Biochemist: The target is aspartate 1-decarboxylase from the PVC group: MLRIQLKSKIHRATVTDSNIHYEGSITIPEDLMEAADIWNGEKVLVTSVTSGNRLETYVIPAPRGSGQIIVNGAAAHLINQGQIVTIMAFGLSDQPITPKRLLMNERNEIVNTTVV

The starting nanobody, numbered sequentially along its chain, is: QVQLVESGGGSVQAGGSLRLSCAASGNASSLNLMGWFRQGPGKEREGVASIIREYDIAYYTDSVKGRFTISQDNAKNTIYLQMNSLKPEDTAMYFCAGTSSHEFGPHDAETMEYWGRGTQVTVSS

Modelled complex:
């Protein structure tokens, strides 16, 4: 039996910008995508520690090392610049997944790489 | 245990370049993060640059961003600091540091387990 399981988590990232006029997505730096095992176009759940809002969207890349995390489209009404978010991706597998988990500081730098 | 040995320090004129090396020995493959710190005359030790080895992800303090580049050679368990456009305020003892912990501050000396003895960099005006 296949089970939906946490595969990737970027914890306590800071939204650096928001663009209501762009197509719905979340922009994430390529280096963070690689470290969290998230692909271009992958579906993610975004939850705000700041507002309590949550949304589902897909990921598009920002330049490696930019530290930019941008909420695009209608989602920007719910989660926008300055909010602290958790970004999660889920996998479908009949085997347990060991997720890639990253903790961010306020500059969107990785400060914990523990897999839990 | 892990031993860290820096090399490549010296004296240069402002605008010049130097390349520092830090070779790790012992159980060096256990290090998750390695980096460079510096301590200038009469100043506290501060972070300069660090690298998360598995992902080859580099972080820099603002004062060196765009001028310094950290890199690694995993085959030699060595990290490098290419220092370009050097300024007199870059004059310091430069220390290599590392930790095997998965929990760290990229520029936080308190999270580092291992330290080198340092190499002096002097930039004259």
């Amino acid at each position: 039996m296949l089970r939906i399981q946490l595969k990737s988590k970027i914890h306590r990232a800071t939204v650096t910008d928001s663009n209501i006029h762009y197509e719905g997505s979340i922009t994430i730096p390529e280096d963070l995508m690689e470290a969290a095992d998230i692909w271009n176009g992958e579906k993610v759940l975004v939850t705000s520690v700041t507002s309590g809002n949550r949304l589902e969207t897909y990921v598009i890349p920002a330049p490696r090392g930019s530290g930019q995390i941008i909420v695009n489209g209608a989602a920007a009404h719910l989660i926008n610049q300055g909010q602290i978010v958790t970004i999660m991706a889920f996998g479908l597998s009949d085997q347990p997944i060991t997720p890639k988990r990253l903790l961010m500081n306020e500059r969107n730098e990785i400060v914990n790489t523990t897999v839990v | 245990q892990v031993q860290l040995v820096e090399s490549g320090g010296g004296s240069v004129q402002a605008g010049g370049s130097l390349r520092l090396s830090c070779a790790a020995s012992g159980n060096a493959s256990s290090l998750n993060l390695m980096g460079w710190f510096r301590q200038g005359p009469g100043k506290e030790r501060e972070g300069v640059a660090s690298i998360i080895r598995e992902y080859d992800i580099a972080y820099y303090t603002d004062s060196v961003k765009g001028r310094f580049t950290i890199s690694q050679d995993n085959a030699k368990n060595t990290i490098y600091l290419q220092m370009n456009s050097l300024k007199p305020e870059d004059t310091a003892m430069y220390f290599c540091a590392g930790t095997s912990s998965h929990e760290f501050g990229p520029h936080d000396a308190e999270t580092m387990e291992y330290w080198g003895r340092g190499t002096q960099v002097t930039v004259s005006s």

Structural biologist: Every structure and binding outcome here is predicted rather than measured.

Biochemist: Would mutating the binder's phenylalanine 104 to tyrosine be preferred for engaging the target?

Structural biologist: No, the starting sequence is predicted to bind better and remains the parent. Phe104, in CDR3, lies against target Val111, and their backbones share a hydrogen bond. Tyrosine adds only a hydroxyl, yet the design has no reliable pose, so that group may be poorly accommodated.

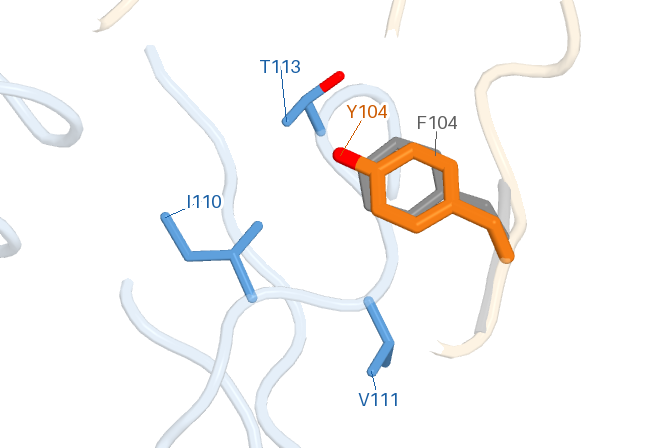
Phenylalanine 104 to tyrosine, with the old side chain gray, the new one orange, and target Ile110, Val111 and Thr113 blue. The close-ups each come from a single predicted structure, whose polar contacts are dashed; only those that persist from model to model count as bonds in the text.

Biochemist: What follows from mutating tyrosine 55 to phenylalanine?

Structural biologist: Stronger predicted engagement, so this becomes the parent sequence. The CDR2 ring keeps its contact with Ala35, in a target helix, and also reaches target Thr113. Shedding the hydroxyl plausibly suits the methyl groups of both.

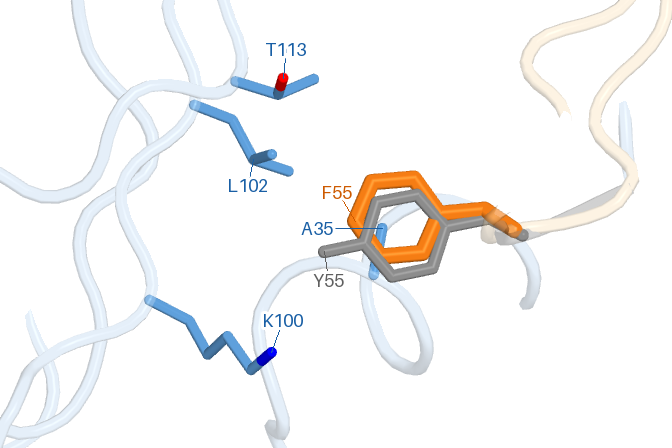
Tyrosine 55 to phenylalanine, with target Ala35, Lys100, Leu102 and Thr113.

Biochemist: On this parent, is phenylalanine 104 to tyrosine predicted to bind more strongly?

Structural biologist: No, it is predicted to bind more weakly. Tyr104 keeps the packing and backbone hydrogen bond with target Val111, but loses the contact Phe104 now makes with target Thr113. Perhaps the hydroxyl shifts the ring.

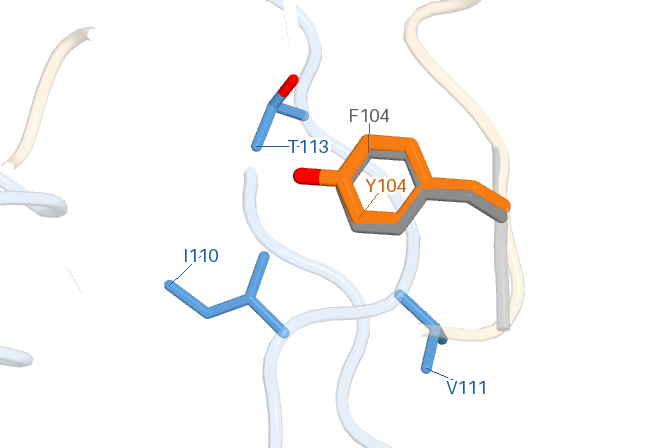
Phenylalanine 104 to tyrosine, beside target Ile110, Val111 and Thr113.

Biochemist: Does histidine 107 to arginine lose or gain affinity?

Structural biologist: It loses a great deal of predicted affinity. The binder's His107, in CDR3, has no consistent target contact, and the mutant cannot be placed with confidence, so the contacts leave this loss unexplained.

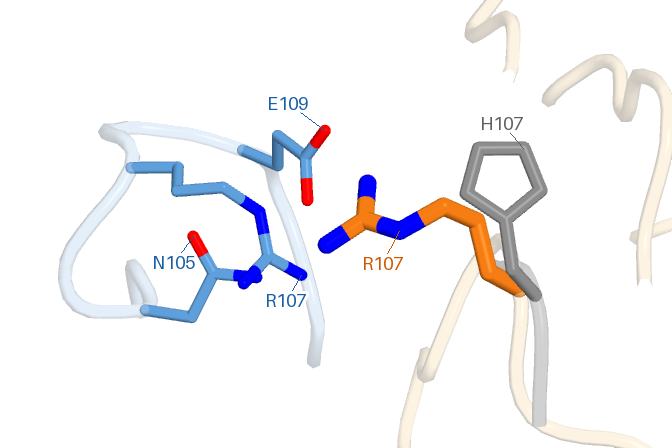
Histidine 107 to arginine, overlaid on the parent's pose near target Asn105, Arg107 and Glu109.

Biochemist: Would phenylalanine 104 to tryptophan be preferred over the parent sequence?

Structural biologist: Yes, it is predicted to bind better, and it is carried forward. Trp104 retains the packing against target Val111 and Thr113 and the backbone bond to Val111, while adding a hydrogen bond to the backbone of target Ile110. The binder's Pro106 also gains contact with target Glu109. The indole seems to offer a broad nonpolar face and a well-placed donor, which tyrosine's hydroxyl does not supply.

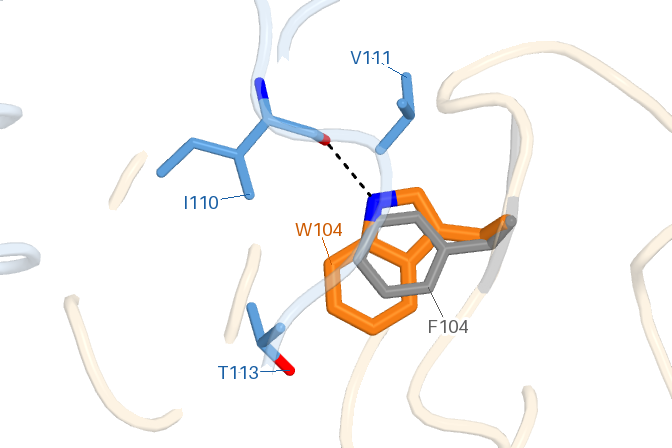
Phenylalanine 104 to tryptophan, with target Ile110, Val111 and Thr113.

Biochemist: Predict the consequence of combining isoleucine 52 to threonine, phenylalanine 55 to leucine and isoleucine 57 to glutamine.

Structural biologist: Much weaker engagement is expected, with no dependable pose. In the parent, these CDR2 residues rest against target Ile110, Ala35 and Asp31, respectively. Making two polar and removing the other's ring probably erodes a nonpolar surface, though this design cannot separate their effects.

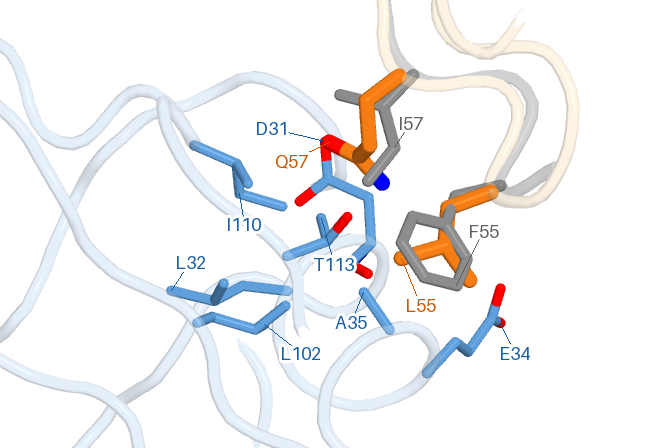
Isoleucine 57 to glutamine and phenylalanine 55 to leucine, overlaid on the parent's pose near target Asp31, Ala35 and Ile110.

Biochemist: Is a design with phenylalanine 55 to threonine, tyrosine 59 to lysine and proline 106 to tryptophan predicted to bind more strongly?

Structural biologist: No, modelled binding is far weaker, and its placement is uncertain. The parent's Phe55 meets target Ala35, Tyr59 lies against target Glu109 and hydrogen bonds to the Ile110 backbone, and Pro106 touches target Glu109 and Val111. Losing either aromatic ring or crowding the proline's site could be responsible.

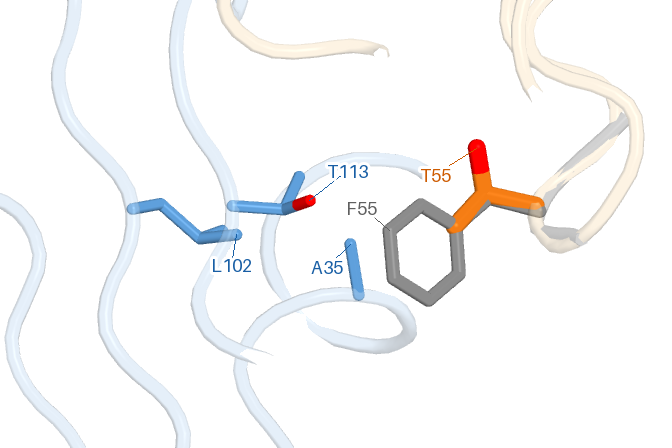
Phenylalanine 55 to threonine, overlaid on the parent's pose near target Ala35, Leu102 and Thr113.

Biochemist: Is affinity lost or gained with glutamate 54 to aspartate, phenylalanine 55 to tyrosine and proline 106 to arginine?

Structural biologist: Predicted affinity falls sharply, and no convincing pose emerges. Glu54 forms a salt bridge with target Lys100 in the starting design, but only grazes it in this parent. Tyr55 restores the less favored hydroxyl near target Ala35, and Arg106 replaces a compact ring against target Glu109 and Val111 with a long, charged chain. Their shares of the loss are unresolved.

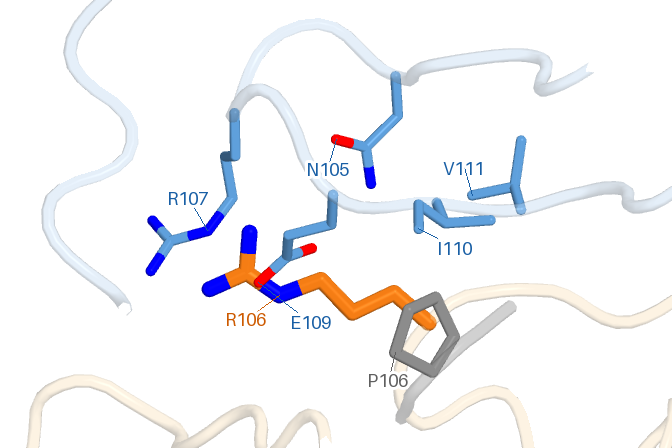
Proline 106 to arginine, overlaid on the parent's pose near target Arg107, Glu109 and Val111.

Biochemist: Would isoleucine 52 to threonine alone be preferred?

Structural biologist: No, the parent sequence is predicted to bind far better. Ile52 makes a hydrophobic contact with target Ile110, whereas the threonine design has no settled pose. A smaller, polar side chain probably covers Ile110 poorly.

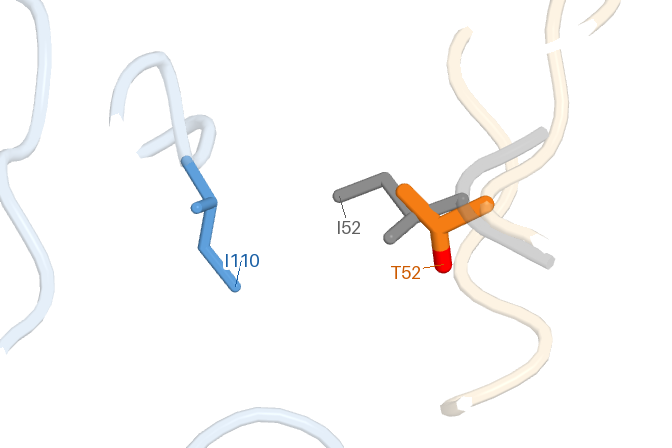
Isoleucine 52 to threonine, overlaid on the parent's pose beside target Ile110.

Biochemist: With Trp104 present, what is the consequence of histidine 107 to arginine?

Structural biologist: Much weaker predicted engagement again, without a trustworthy pose. The binder's His107 just brushes target Glu109. Arginine might pair with that acid, but the target's own Arg107 is nearby and could repel it. The contacts do not establish the cause.

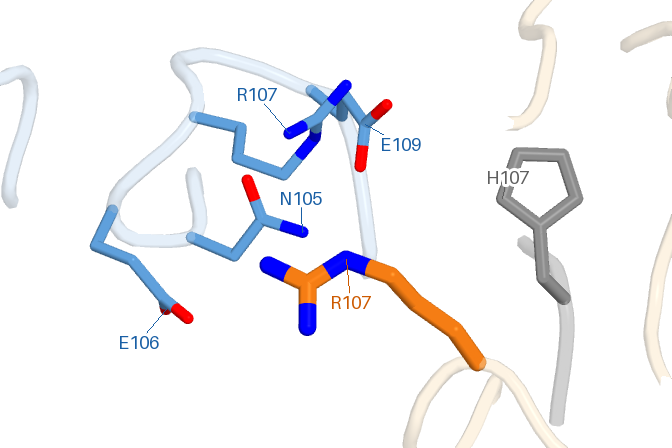
Histidine 107 to arginine, overlaid on the parent's pose near target Asn105, Glu106, Arg107 and Glu109.

Biochemist: Is tyrosine 59 to lysine alone predicted to bind more strongly?

Structural biologist: No, computed binding is far weaker, and the binder cannot be reliably placed. Lysine could complement the charge of target Glu109, but it gives up the ring lying against that residue and tyrosine's hydrogen bond to the target's Ile110 backbone. Those seem to matter more than charge here.

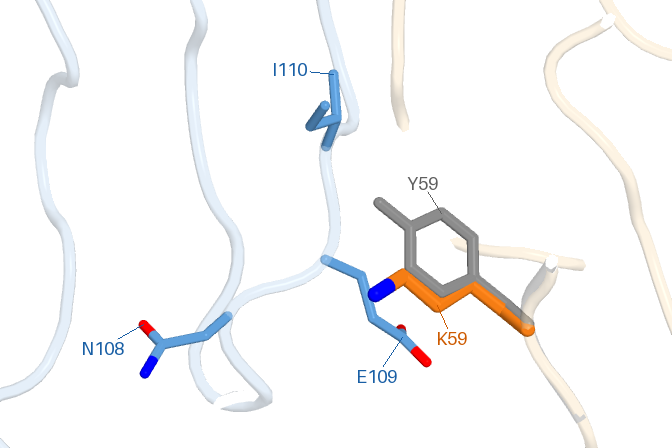
Tyrosine 59 to lysine, overlaid on the parent's pose near target Asn108, Glu109 and Ile110.

Biochemist: Does arginine 53 to isoleucine lose or gain affinity?

Structural biologist: Neither: predicted affinity is about the same, and the parent keeps Arg53. Although this position is in CDR2, neither side chain makes a lasting target contact, which may explain its tolerance.

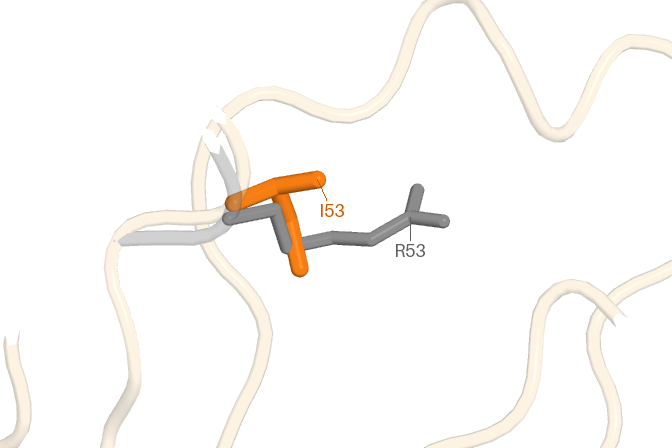
Arginine 53 to isoleucine, with no target residue close enough to draw.

Biochemist: Would isoleucine 52 to valine, isoleucine 57 to valine and tyrosine 59 to histidine together be preferred?

Structural biologist: No, the parent is expected to bind far better, and this design finds no clear pose. The mutations shrink side chains that meet target Ile110, Asp31 and Glu109, and histidine may not reach the backbone that Tyr59 bonds to. Even conservative trimming may remove too much contact, though no single mutation can be blamed.

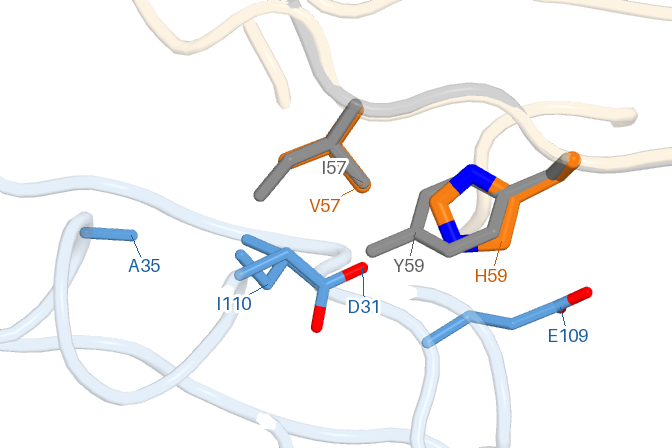
Tyrosine 59 to histidine and isoleucine 57 to valine, overlaid on the parent's pose near target Asp31, Ala35, Glu109 and Ile110.

Biochemist: Predict the consequence of isoleucine 57 to leucine.

Structural biologist: Weaker engagement is expected, so Ile57 stays. Leucine still rests against target Asp31, and the binder's Phe55 even gains contact with target Ile110. The contacts do not explain the loss, though isoleucine's branching may fit better.

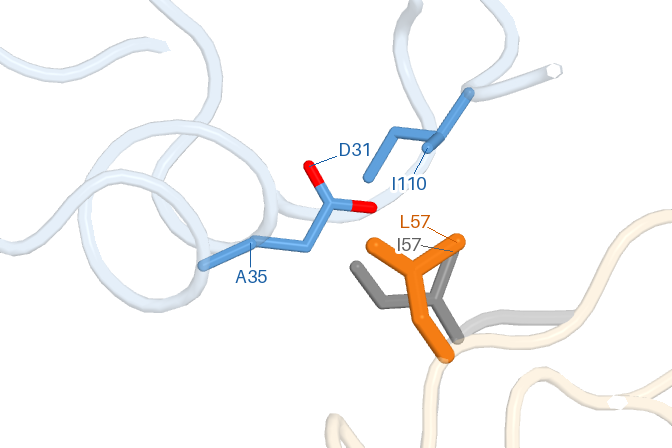
Isoleucine 57 to leucine, with target Asp31, Ala35 and Ile110.

Biochemist: Is a design with asparagine 32 to lysine, glutamate 103 to arginine and histidine 107 to arginine predicted to bind more strongly?

Structural biologist: Yes, modelled binding is stronger, and all three are kept. Position 32, in CDR1, has no consistent target contact before or after. Arg103 lies against target Asn112, as the glutamate does in the parent. The binder's Arg107 forms a salt bridge with target Glu109, despite sitting near the like charge of target Arg107. Since that mutation fares badly alone, its effect apparently depends on one or both companions, and none can take sole credit.

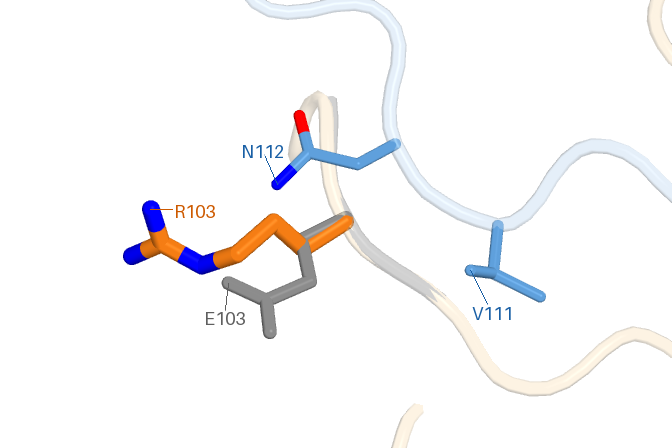
Glutamate 103 to arginine, with target Val111 and Asn112.

Biochemist: Which design is best overall?

Structural biologist: That one, which is predicted to bind far better than the start and has a confidently modelled interface. It carries Lys32, Phe55, Arg103, Trp104 and Arg107: QVQLVESGGGSVQAGGSLRLSCAASGNASSLKLMGWFRQGPGKEREGVASIIREFDIAYYTDSVKGRFTISQDNAKNTIYLQMNSLKPEDTAMYFCAGTSSHRWGPRDAETMEYWGRGTQVTVSS

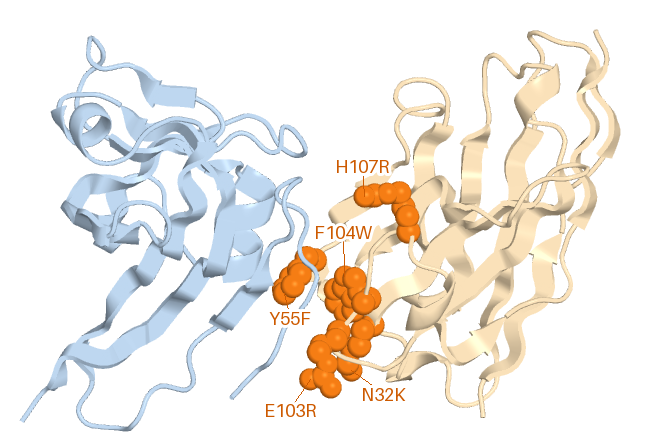
The whole final complex, with the target pale blue, the binder pale orange and side chains that differ from the start as orange spheres.

Biochemist: What does this target want from a binder?

Structural biologist: The predictions favor a CDR3 that runs along the target from Glu109 to Thr113. The binder's His102 and Trp104 make backbone hydrogen bonds with target Thr113 and Val111, and Pro106 fits against Glu109 and Val111. At binder position 104, tryptophan is preferred, apparently for combining packing with a hydrogen bond.

In CDR2, they favor isoleucine at 52 against target Ile110, phenylalanine at 55 against Ala35, isoleucine at 57 against Asp31, and tyrosine at 59 for both Glu109 and the Ile110 backbone. Salt bridges join binder Arg107 to target Glu109, and the binder's framework Asp62 to target Arg107.

They disfavor tyrosine at 55 or 104, threonine at 52, leucine at 57, lysine at 59, and shrinking several CDR2 contact residues together. Arginine at binder position 107 is favored alongside Lys32 and Arg103, but is a mutation to avoid on its own.